# Fitting a nanobody to a bacterial ribosome-associated protein

A surface that mixes charged and oily groups poses two problems at once. A binder must cover the hydrophobic side chains closely, yet supply partners for the polar groups that it takes out of water. The site considered here, on a bacterial ribosome-associated protein, presented such a mixture, along with a strand open to backbone hydrogen bonding.

All structures and binding effects below were computed rather than measured, and experiments might show otherwise.

Target sequence: MSADFIKLDQFLKVTNTVQSGGEAKLLIRSGEVTVNGVMELRRGRKLYDRDVVALEGVSFTVEMAAGNEPESEPT

Starting nanobody (VHH): EVQLVESGGGLVQPGRSLTLSCAASGFTIILSIMGWYRQAPGKQRELVALIFSDVIVYADSVKGRFTISRDNAKNSIYLQMNSLRPEDTALYYCAKPKEVNFDSDDDVEFYWGQGTQVTVSS

Structure prediction before any mutation:
Amino acid sequence: MSADFIKLDQFLKVTNTVQSGGEAKLLIRSGEVTVNGVMELRRGRKLYDRDVVALEGVSFTVEMAAGNEPESEPT
Amino acid sequence: EVQLVESGGGLVQPGRSLTLSCAASGFTIILSIMGWYRQAPGKQRELVALIFSDVIVYADSVKGRFTISRDNAKNSIYLQMNSLRPEDTALYYCAKPKEVNFDSDDDVEFYWGQGTQVTVSS
Repeated sequence: MSADFIKLDQFLKVTNTVQSGGEAKLLIRSGEVTVNGVMELRRGRKLYDRDVVALEGVSFTVEMAAGNEPESEPT
Repeated sequence: EVQLVESGGGLVQPGRSLTLSCAASGFTIILSIMGWYRQAPGKQRELVALIFSDVIVYADSVKGRFTISRDNAKNSIYLQMNSLRPEDTALYYCAKPKEVNFDSDDDVEFYWGQGTQVTVSS
């Protein structure tokens, strides 16, 4: 839950792209998913800040507030 | 009991803005993955924006126009929608997944709100 990244099969689950982990595995292994424009076949691919996941003509951008940018800039 | 209640939908003209709200109860949102999803007529439900911990995810179709945010004191998430287009017309849902374990083949289950309609029409 407090991971510094999200894995590709977890990503497909939380984006409501798939209805099960089994479906995520099949979709990934079919070669229909790309990360940063490159086909990804591993369900355990770690996704980091600015990674772009694409499938079926839609794409998503991962954004992470890395620990070196705490947006509490005082006046 | 987990409950998610969306509000703020409506009919607006192209180029205008709306803010959706989702009030959560039965759990603390700061510890949860939360998201906005939408379903247009004749299409499957799709992610719009997701927030958990320090991670935000946007569908690229809304990136730069929509902003998800979280107010922990109100146990609520929001979706600021700017530069609205007719293709943004949809029923917008607030939701959270129940679990997202790596390498699990189990069915994925969500708690869904009832949805709030957004219609962008000239």

Residues are numbered sequentially along each chain, not by an antibody convention. In the starting model, the binder's second complementarity-determining region (CDR2) and adjoining framework paired with the target backbone from Ser59 to Ala65. Its CDR3 lay across the helix bearing target Val14 and reached target Lys25 and Arg43. This design served as the first running best.

## Trial 1: Val100→Ile and Asp103→Glu

Two CDR3 side chains each gained a carbon. Val100 had rested on target Val14 and hydrogen-bonded through its backbone to target Gln10. Asp103 had made a backbone hydrogen bond to target Asp9 and a salt bridge with target Arg43.

Predicted binding moved downward, and both changes were discarded. Ile100 found no stable partner, and Glu103 only grazed target Lys13. The loop's fit apparently depended on side-chain size, although neither change was tested alone.

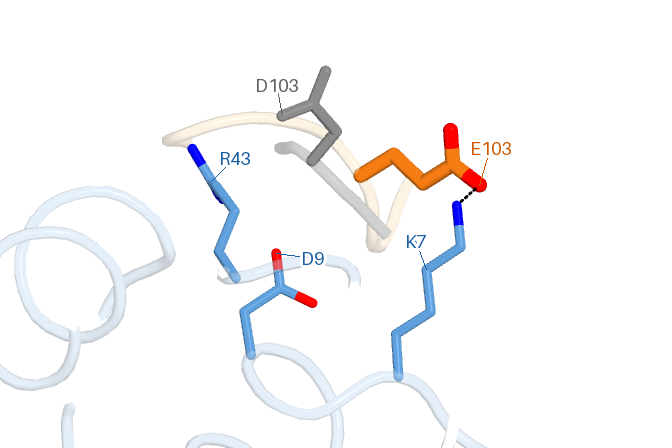
Asp103→Glu, with the old side chain in gray, the new one in orange, and target Lys7, Asp9 and Arg43 in blue. Dashes in these pictures mark polar contacts in a single prediction; only those that persist from model to model count as bonds in the text.

## Trial 2: Asp54→Arg

This change reversed a charge in CDR2, where Asp54 had shared a main-chain hydrogen bond with target Ala65.

It yielded a binder predicted to grip the target about as firmly as the running best, and it was not kept. Arg54 preserved that bond, formed a salt bridge with target Asp4 and leaned on target Gly67. The new ion pair may have done little more than replace interactions with water.

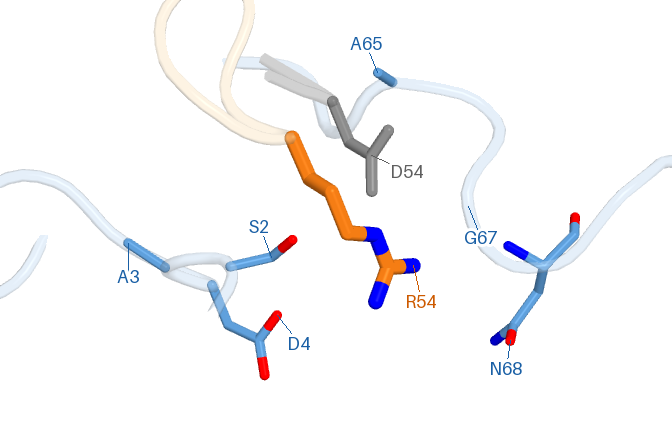
Asp54→Arg beside target Asp4, Ala65 and Gly67.

## Trial 3: Ile33→Val

Ile33 in CDR1, which had lain against target Val14, was shortened by one carbon.

In silico, affinity was essentially unaltered, so isoleucine stayed. Val33 still reached target Val14, suggesting that the extra carbon contributed little.

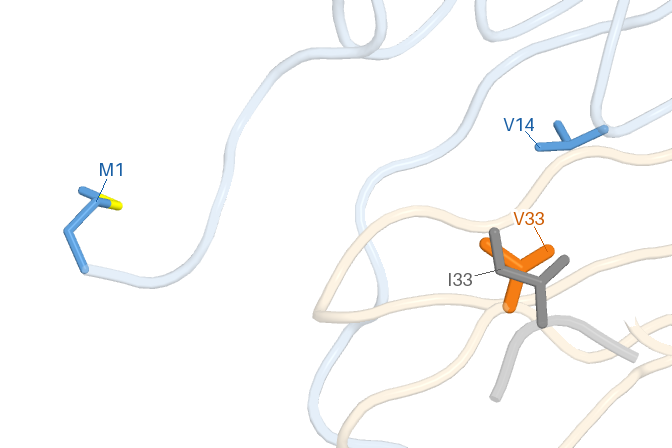
Ile33→Val with target Met1 and Val14.

## Trial 4: Val55→Leu

Val55 in CDR2 had packed against target Met64 alone. Leucine lengthened the side chain and moved its branch outward.

The variant's predicted affinity was higher, and it became the running best. Leu55 retained target Met64 and also met target Asp4, Phe5, Ile6 and Val62. It probably buried more nonpolar surface by spanning the space between the target's N-terminal loop and its strand.

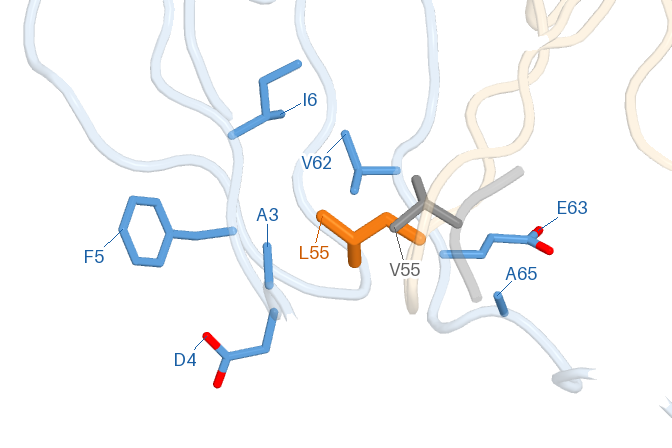
Val55→Leu among target Asp4, Phe5, Ile6 and Val62.

## Trial 5: Phe52→Gln and Val57→Leu

Both changes fell in CDR2. Phe52 had covered target Ile6, while Val57 had sat against target Phe11 and Phe60.

Computed binding went sharply downward, and the pair was dropped. Gln52 scarcely reached target Ile6, and Leu57 kept target Phe11 but exchanged target Phe60 for Val62. Loss of the ring, altered branching or both could have been responsible.

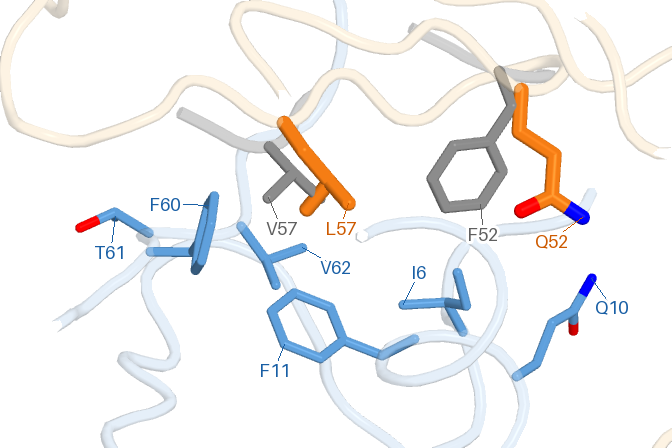
Phe52→Gln and Val57→Leu near target Ile6, Phe11, Phe60 and Val62.

## Trial 6: Val57→Trp

The binder's Val57, in contact with the rings of target Phe11 and Phe60, was next replaced by the largest aromatic residue.

The resulting binder was predicted to hold the target far less firmly, and valine remained. No reliable bound arrangement emerged, so new contacts could not be assigned. The indole was plausibly too bulky for a position flanked by backbone hydrogen bonds between the chains.

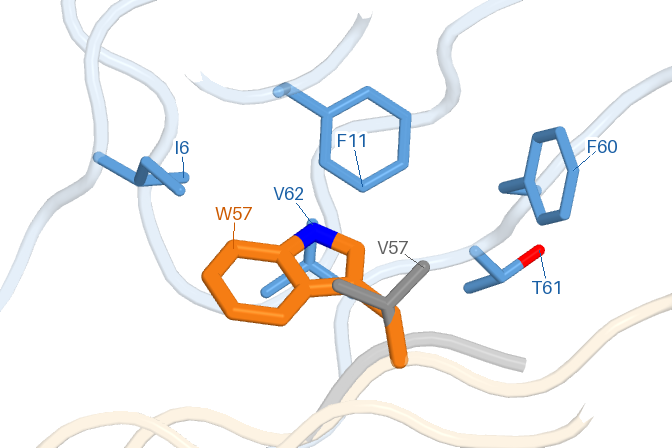
Val57→Trp with target Phe11, Phe60 and Val62.

## Trial 7: Phe52→His and Ser53→Arg

Two CDR2 neighbours changed together. Phe52 had contacted target Ile6, and Ser53 had hydrogen-bonded to the backbone of target Ala3.

In the model, the pair left affinity about where it was, and the running best stood. His52 made no lasting contact, and Arg53 merely brushed target Asp4. Binder Asp54 and Asp103 also came near the like charges of target Asp4 and Asp9, respectively. These contacts did not explain why predicted binding held up.

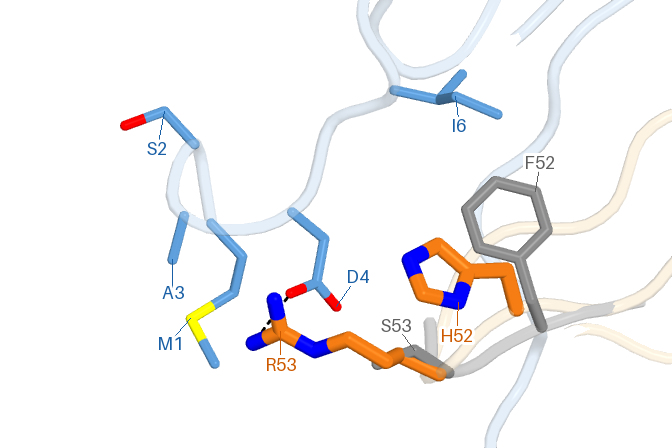
Phe52→His and Ser53→Arg beside target Ala3, Asp4 and Ile6.

## Trial 8: Phe52→Arg

Here Phe52 alone was changed, replacing the ring on target Ile6 with a flexible, charged chain.

Expected affinity was lower than that of the running best, so phenylalanine was retained. Arg52 hydrogen-bonded to the backbone of target Phe5 but gave up the packing on target Ile6. Histidine had also lost that packing without a net penalty, so either a flat, largely neutral ring suited the position better or the accompanying Arg53 had compensated.

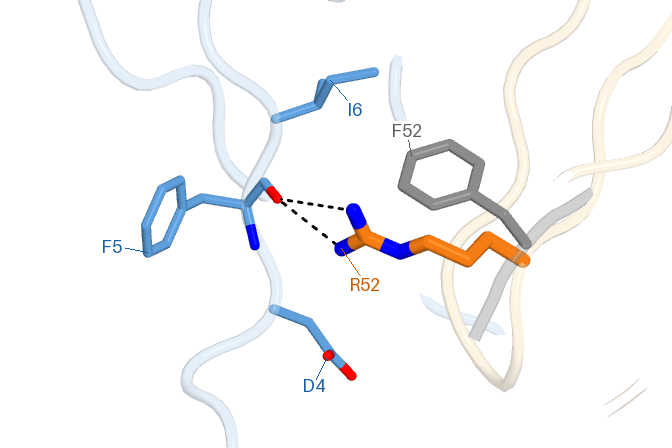
Phe52→Arg with target Asp4, Phe5 and Ile6.

## Trial 9: Asp107→Pro

Asp107 in CDR3 had made only glancing contact with target Gln19 and Ser20.

Predicted binding moved upward, and Pro107 joined Leu55 in the running best. Proline touched the same residues just as lightly, but contacts seen in the starting model returned elsewhere: binder Val100 engaged target Gln10 and Val14, and the backbone of binder Asp103 bonded to target Asp9. Because proline restricts backbone rotation, it may have steadied the loop in its bound shape.

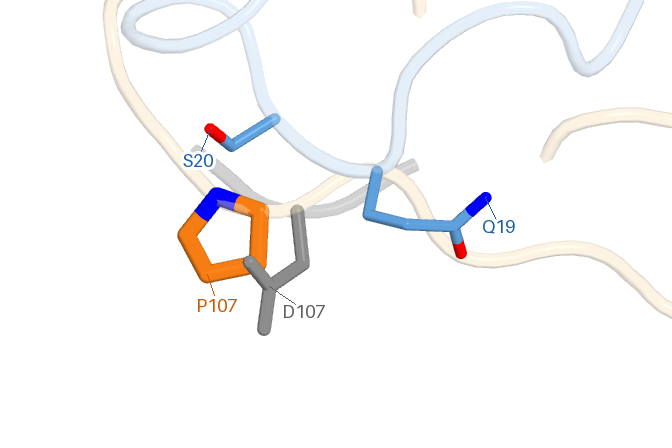
Asp107→Pro next to target Gln19 and Ser20.

## Trial 10: Phe110→Lys

Phe110, late in CDR3, had laid its ring against target Val14 and Asn16.

The change gave a binder with a much weaker predicted grip and was rejected. Lys110 hydrogen-bonded to target Asn16 and the backbone of target Lys13, and further hydrogen bonds appeared elsewhere. However, binder Val100 lost target Gln10 and Val14, and binder Phe102 lost target Lys7. The polar gains seemingly could not repay the loss of hydrophobic cover on the helix.

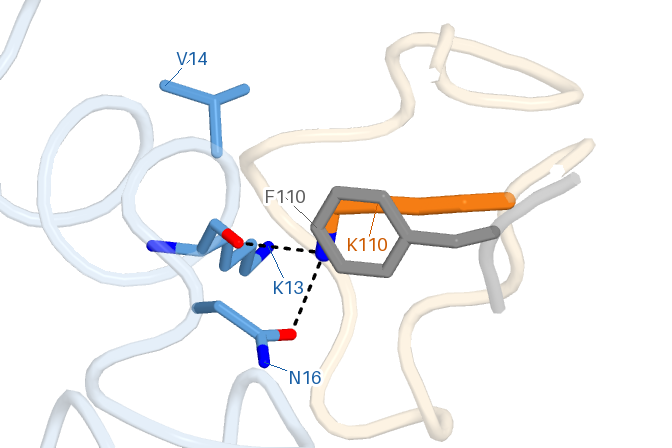
Phe110→Lys beside target Lys13, Val14 and Asn16.

## Trial 11: Asp106→Gly

This change removed the side chain of CDR3 residue Asp106, whose backbone had paired with that of target Gly21.

In silico, affinity hardly changed, and aspartate stayed. Gly106 made the same hydrogen bond, although binder Ser104 lost its backbone bond to target Arg43. A contact made through the main chain presumably had little need of the carboxylate.

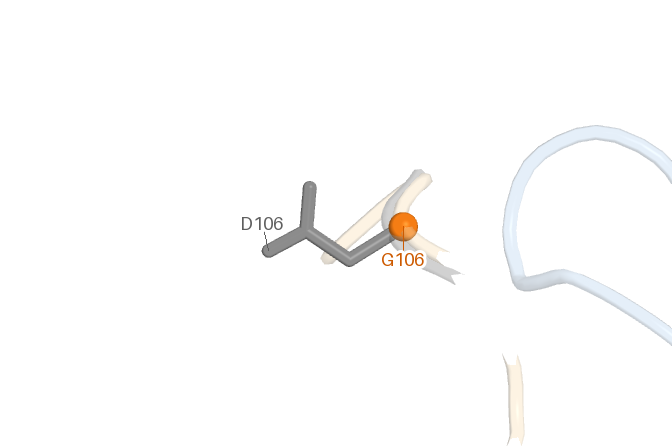
Asp106→Gly, with no target residue near enough to be drawn.

## Trial 12: Val57→Ile and Phe102→Leu

Val57 had touched target Phe11 and Phe60. Phe102 in CDR3 had nestled among target Lys7, Asp9, Gln10, Arg43 and Gly44.

The variant's computed affinity was similar to that of the running best, and it was not adopted. Ile57 kept both aromatic partners, while Leu102 lay on target Gln10 and Val14 and made a backbone bond to target Lys13. Binder Asp103 traded target Asp9 and Arg43 for a salt bridge with target Lys7, and binder Val100 lost its bond to target Gln10. Gains and losses may have cancelled.

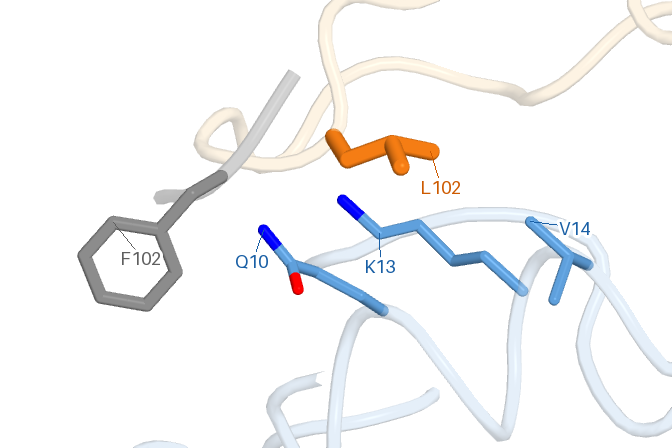
Phe102→Leu near target Gln10, Lys13 and Val14, with the old binder laid onto the new pose.

## Trial 13: Ser53→Arg and Val57→Ile

Within CDR2, Ser53 had bonded to the backbone of target Ala3, and Val57 had rested on target Phe11 and Phe60.

Modelled binding went upward, and both changes entered the running best. Arg53 only skimmed target Asp4, while Ile57 met the same rings as valine. Isoleucine may have filled the space more fully while preserving valine's branching near the backbone, and arginine may have added electrostatic attraction. Neither was tested alone, so the credit belonged to the pair.

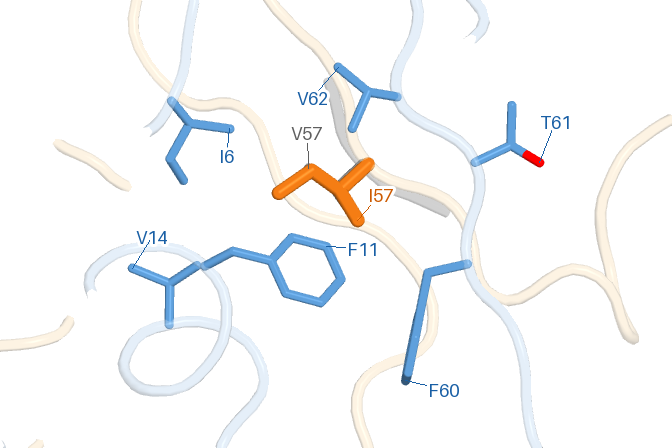
Val57→Ile among target Phe11, Val14, Phe60 and Val62.

## Trial 14: Phe102→Leu and Asp106→Gly

Two CDR3 side chains were reduced. Phe102 had spanned target Lys7, Asp9, Gln10, Arg43 and Gly44, and Asp106 had shared a backbone bond with target Gly21.

This binder was predicted to grip about as firmly as the running best, which was retained. Gly106 kept its bond, and Leu102 settled on target Gln10 and Lys13. Binder Val100 and Asn101 lost contacts with the helix, but binder Asp103 gained bonds to target Lys7 and Gln10, perhaps in compensation.

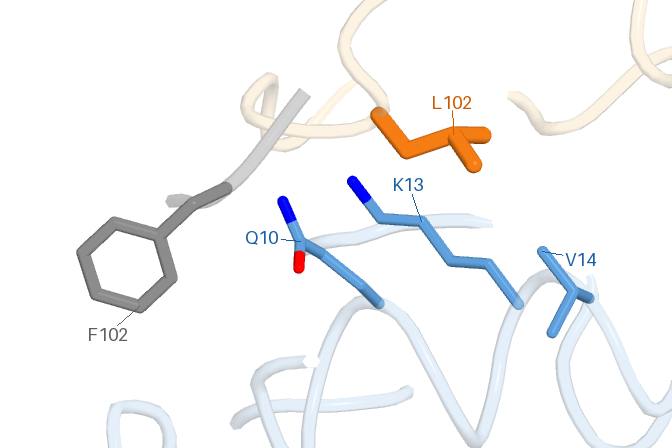
Phe102→Leu with target Gln10, Lys13 and Val14, the old binder superimposed on the new pose.

## Trial 15: Phe102→Leu

Phe102, whose ring had bridged the target's Lys7–Gln10 and Arg43–Gly44 segments, was now changed by itself.

In the model, this lowered affinity, and phenylalanine stayed. Leu102 touched only target Gln10. Binder Val100 lost its bond to that residue, and binder Asp103 lost target Asp9 and Arg43. The ring probably helped to position its neighbours. In both paired trials, Asp103 had found a new salt bridge with target Lys7, which may have masked the cost.

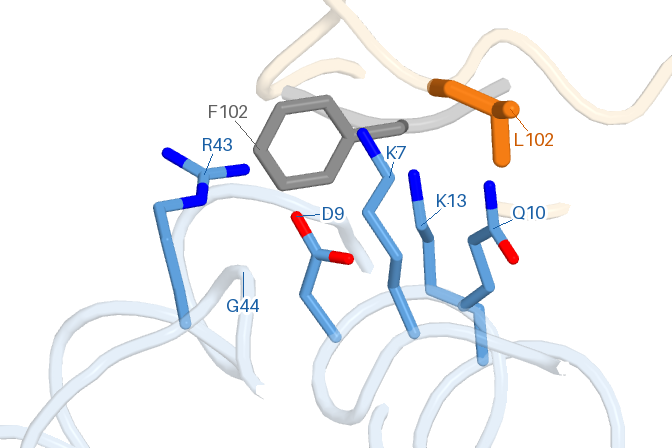
Phe102→Leu among target Lys7, Asp9, Gln10, Arg43 and Gly44.

## Trial 16: Pro97→Arg

Pro97, near the base of CDR3, had only lightly touched target Val14.

The variant's predicted affinity was far lower, and it was discarded. Arg97 lay close to the like charge of target Lys13. Binder Tyr37, Phe52 and Leu55 lost their packing on target Asn16, Ile6 and Asp4, respectively. Repulsion, added bulk or a loosened loop may have disturbed the wider interface.

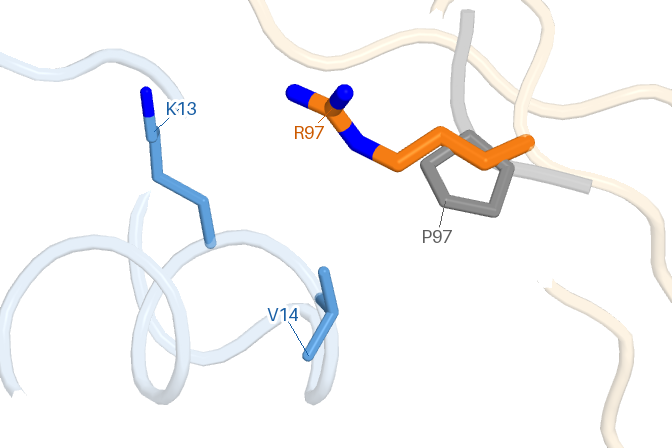
Pro97→Arg beside target Lys13 and Val14.

## The final design

The best design carried Ser53→Arg, Val55→Leu, Val57→Ile and Asp107→Pro. It was predicted to bind far better than the starting nanobody, and its interface was modelled with confidence.

Final sequence: EVQLVESGGGLVQPGRSLTLSCAASGFTIILSIMGWYRQAPGKQRELVALIFRDLIIYADSVKGRFTISRDNAKNSIYLQMNSLRPEDTALYYCAKPKEVNFDSDDPVEFYWGQGTQVTVSS

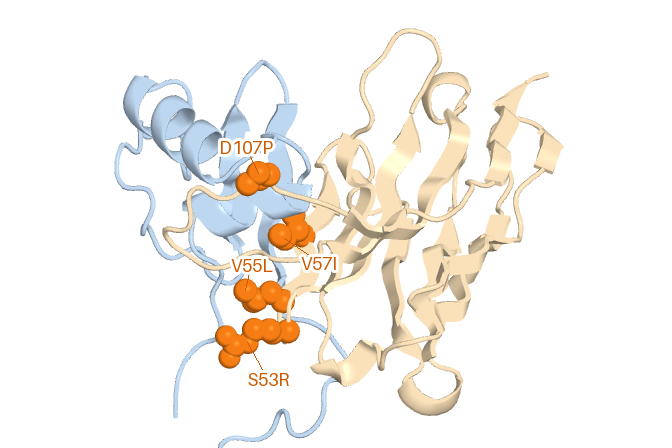
The whole final complex, with the target in pale blue, the binder in pale orange and the side chains that differ from the start as orange spheres.

## What this target wants from a binder

The predictions favored a binder that paired its backbone with the target's through positions 54, 56, 58 and 60, with closely fitted aliphatic side chains between them. Leucine was preferred at binder position 55, and isoleucine at 57 in company with Arg53. Tryptophan at 57 was strongly disfavored, as was Leu57 combined with Gln52. No variant with a replacement for binder Phe52 improved predicted binding, and arginine there reduced it.

In CDR3, the predictions favored aromatic rings at 102 and 110 and prolines at 97 and 107, although the prolines made little direct contact. Binder Asp103 and Asp105 supplied the salt bridges to the target's basic patch. The changes to avoid were lengthening residues 100 and 103 together, shrinking Phe102 on its own, and placing a positive charge at 97 or 110, close to target Lys13 and Val14.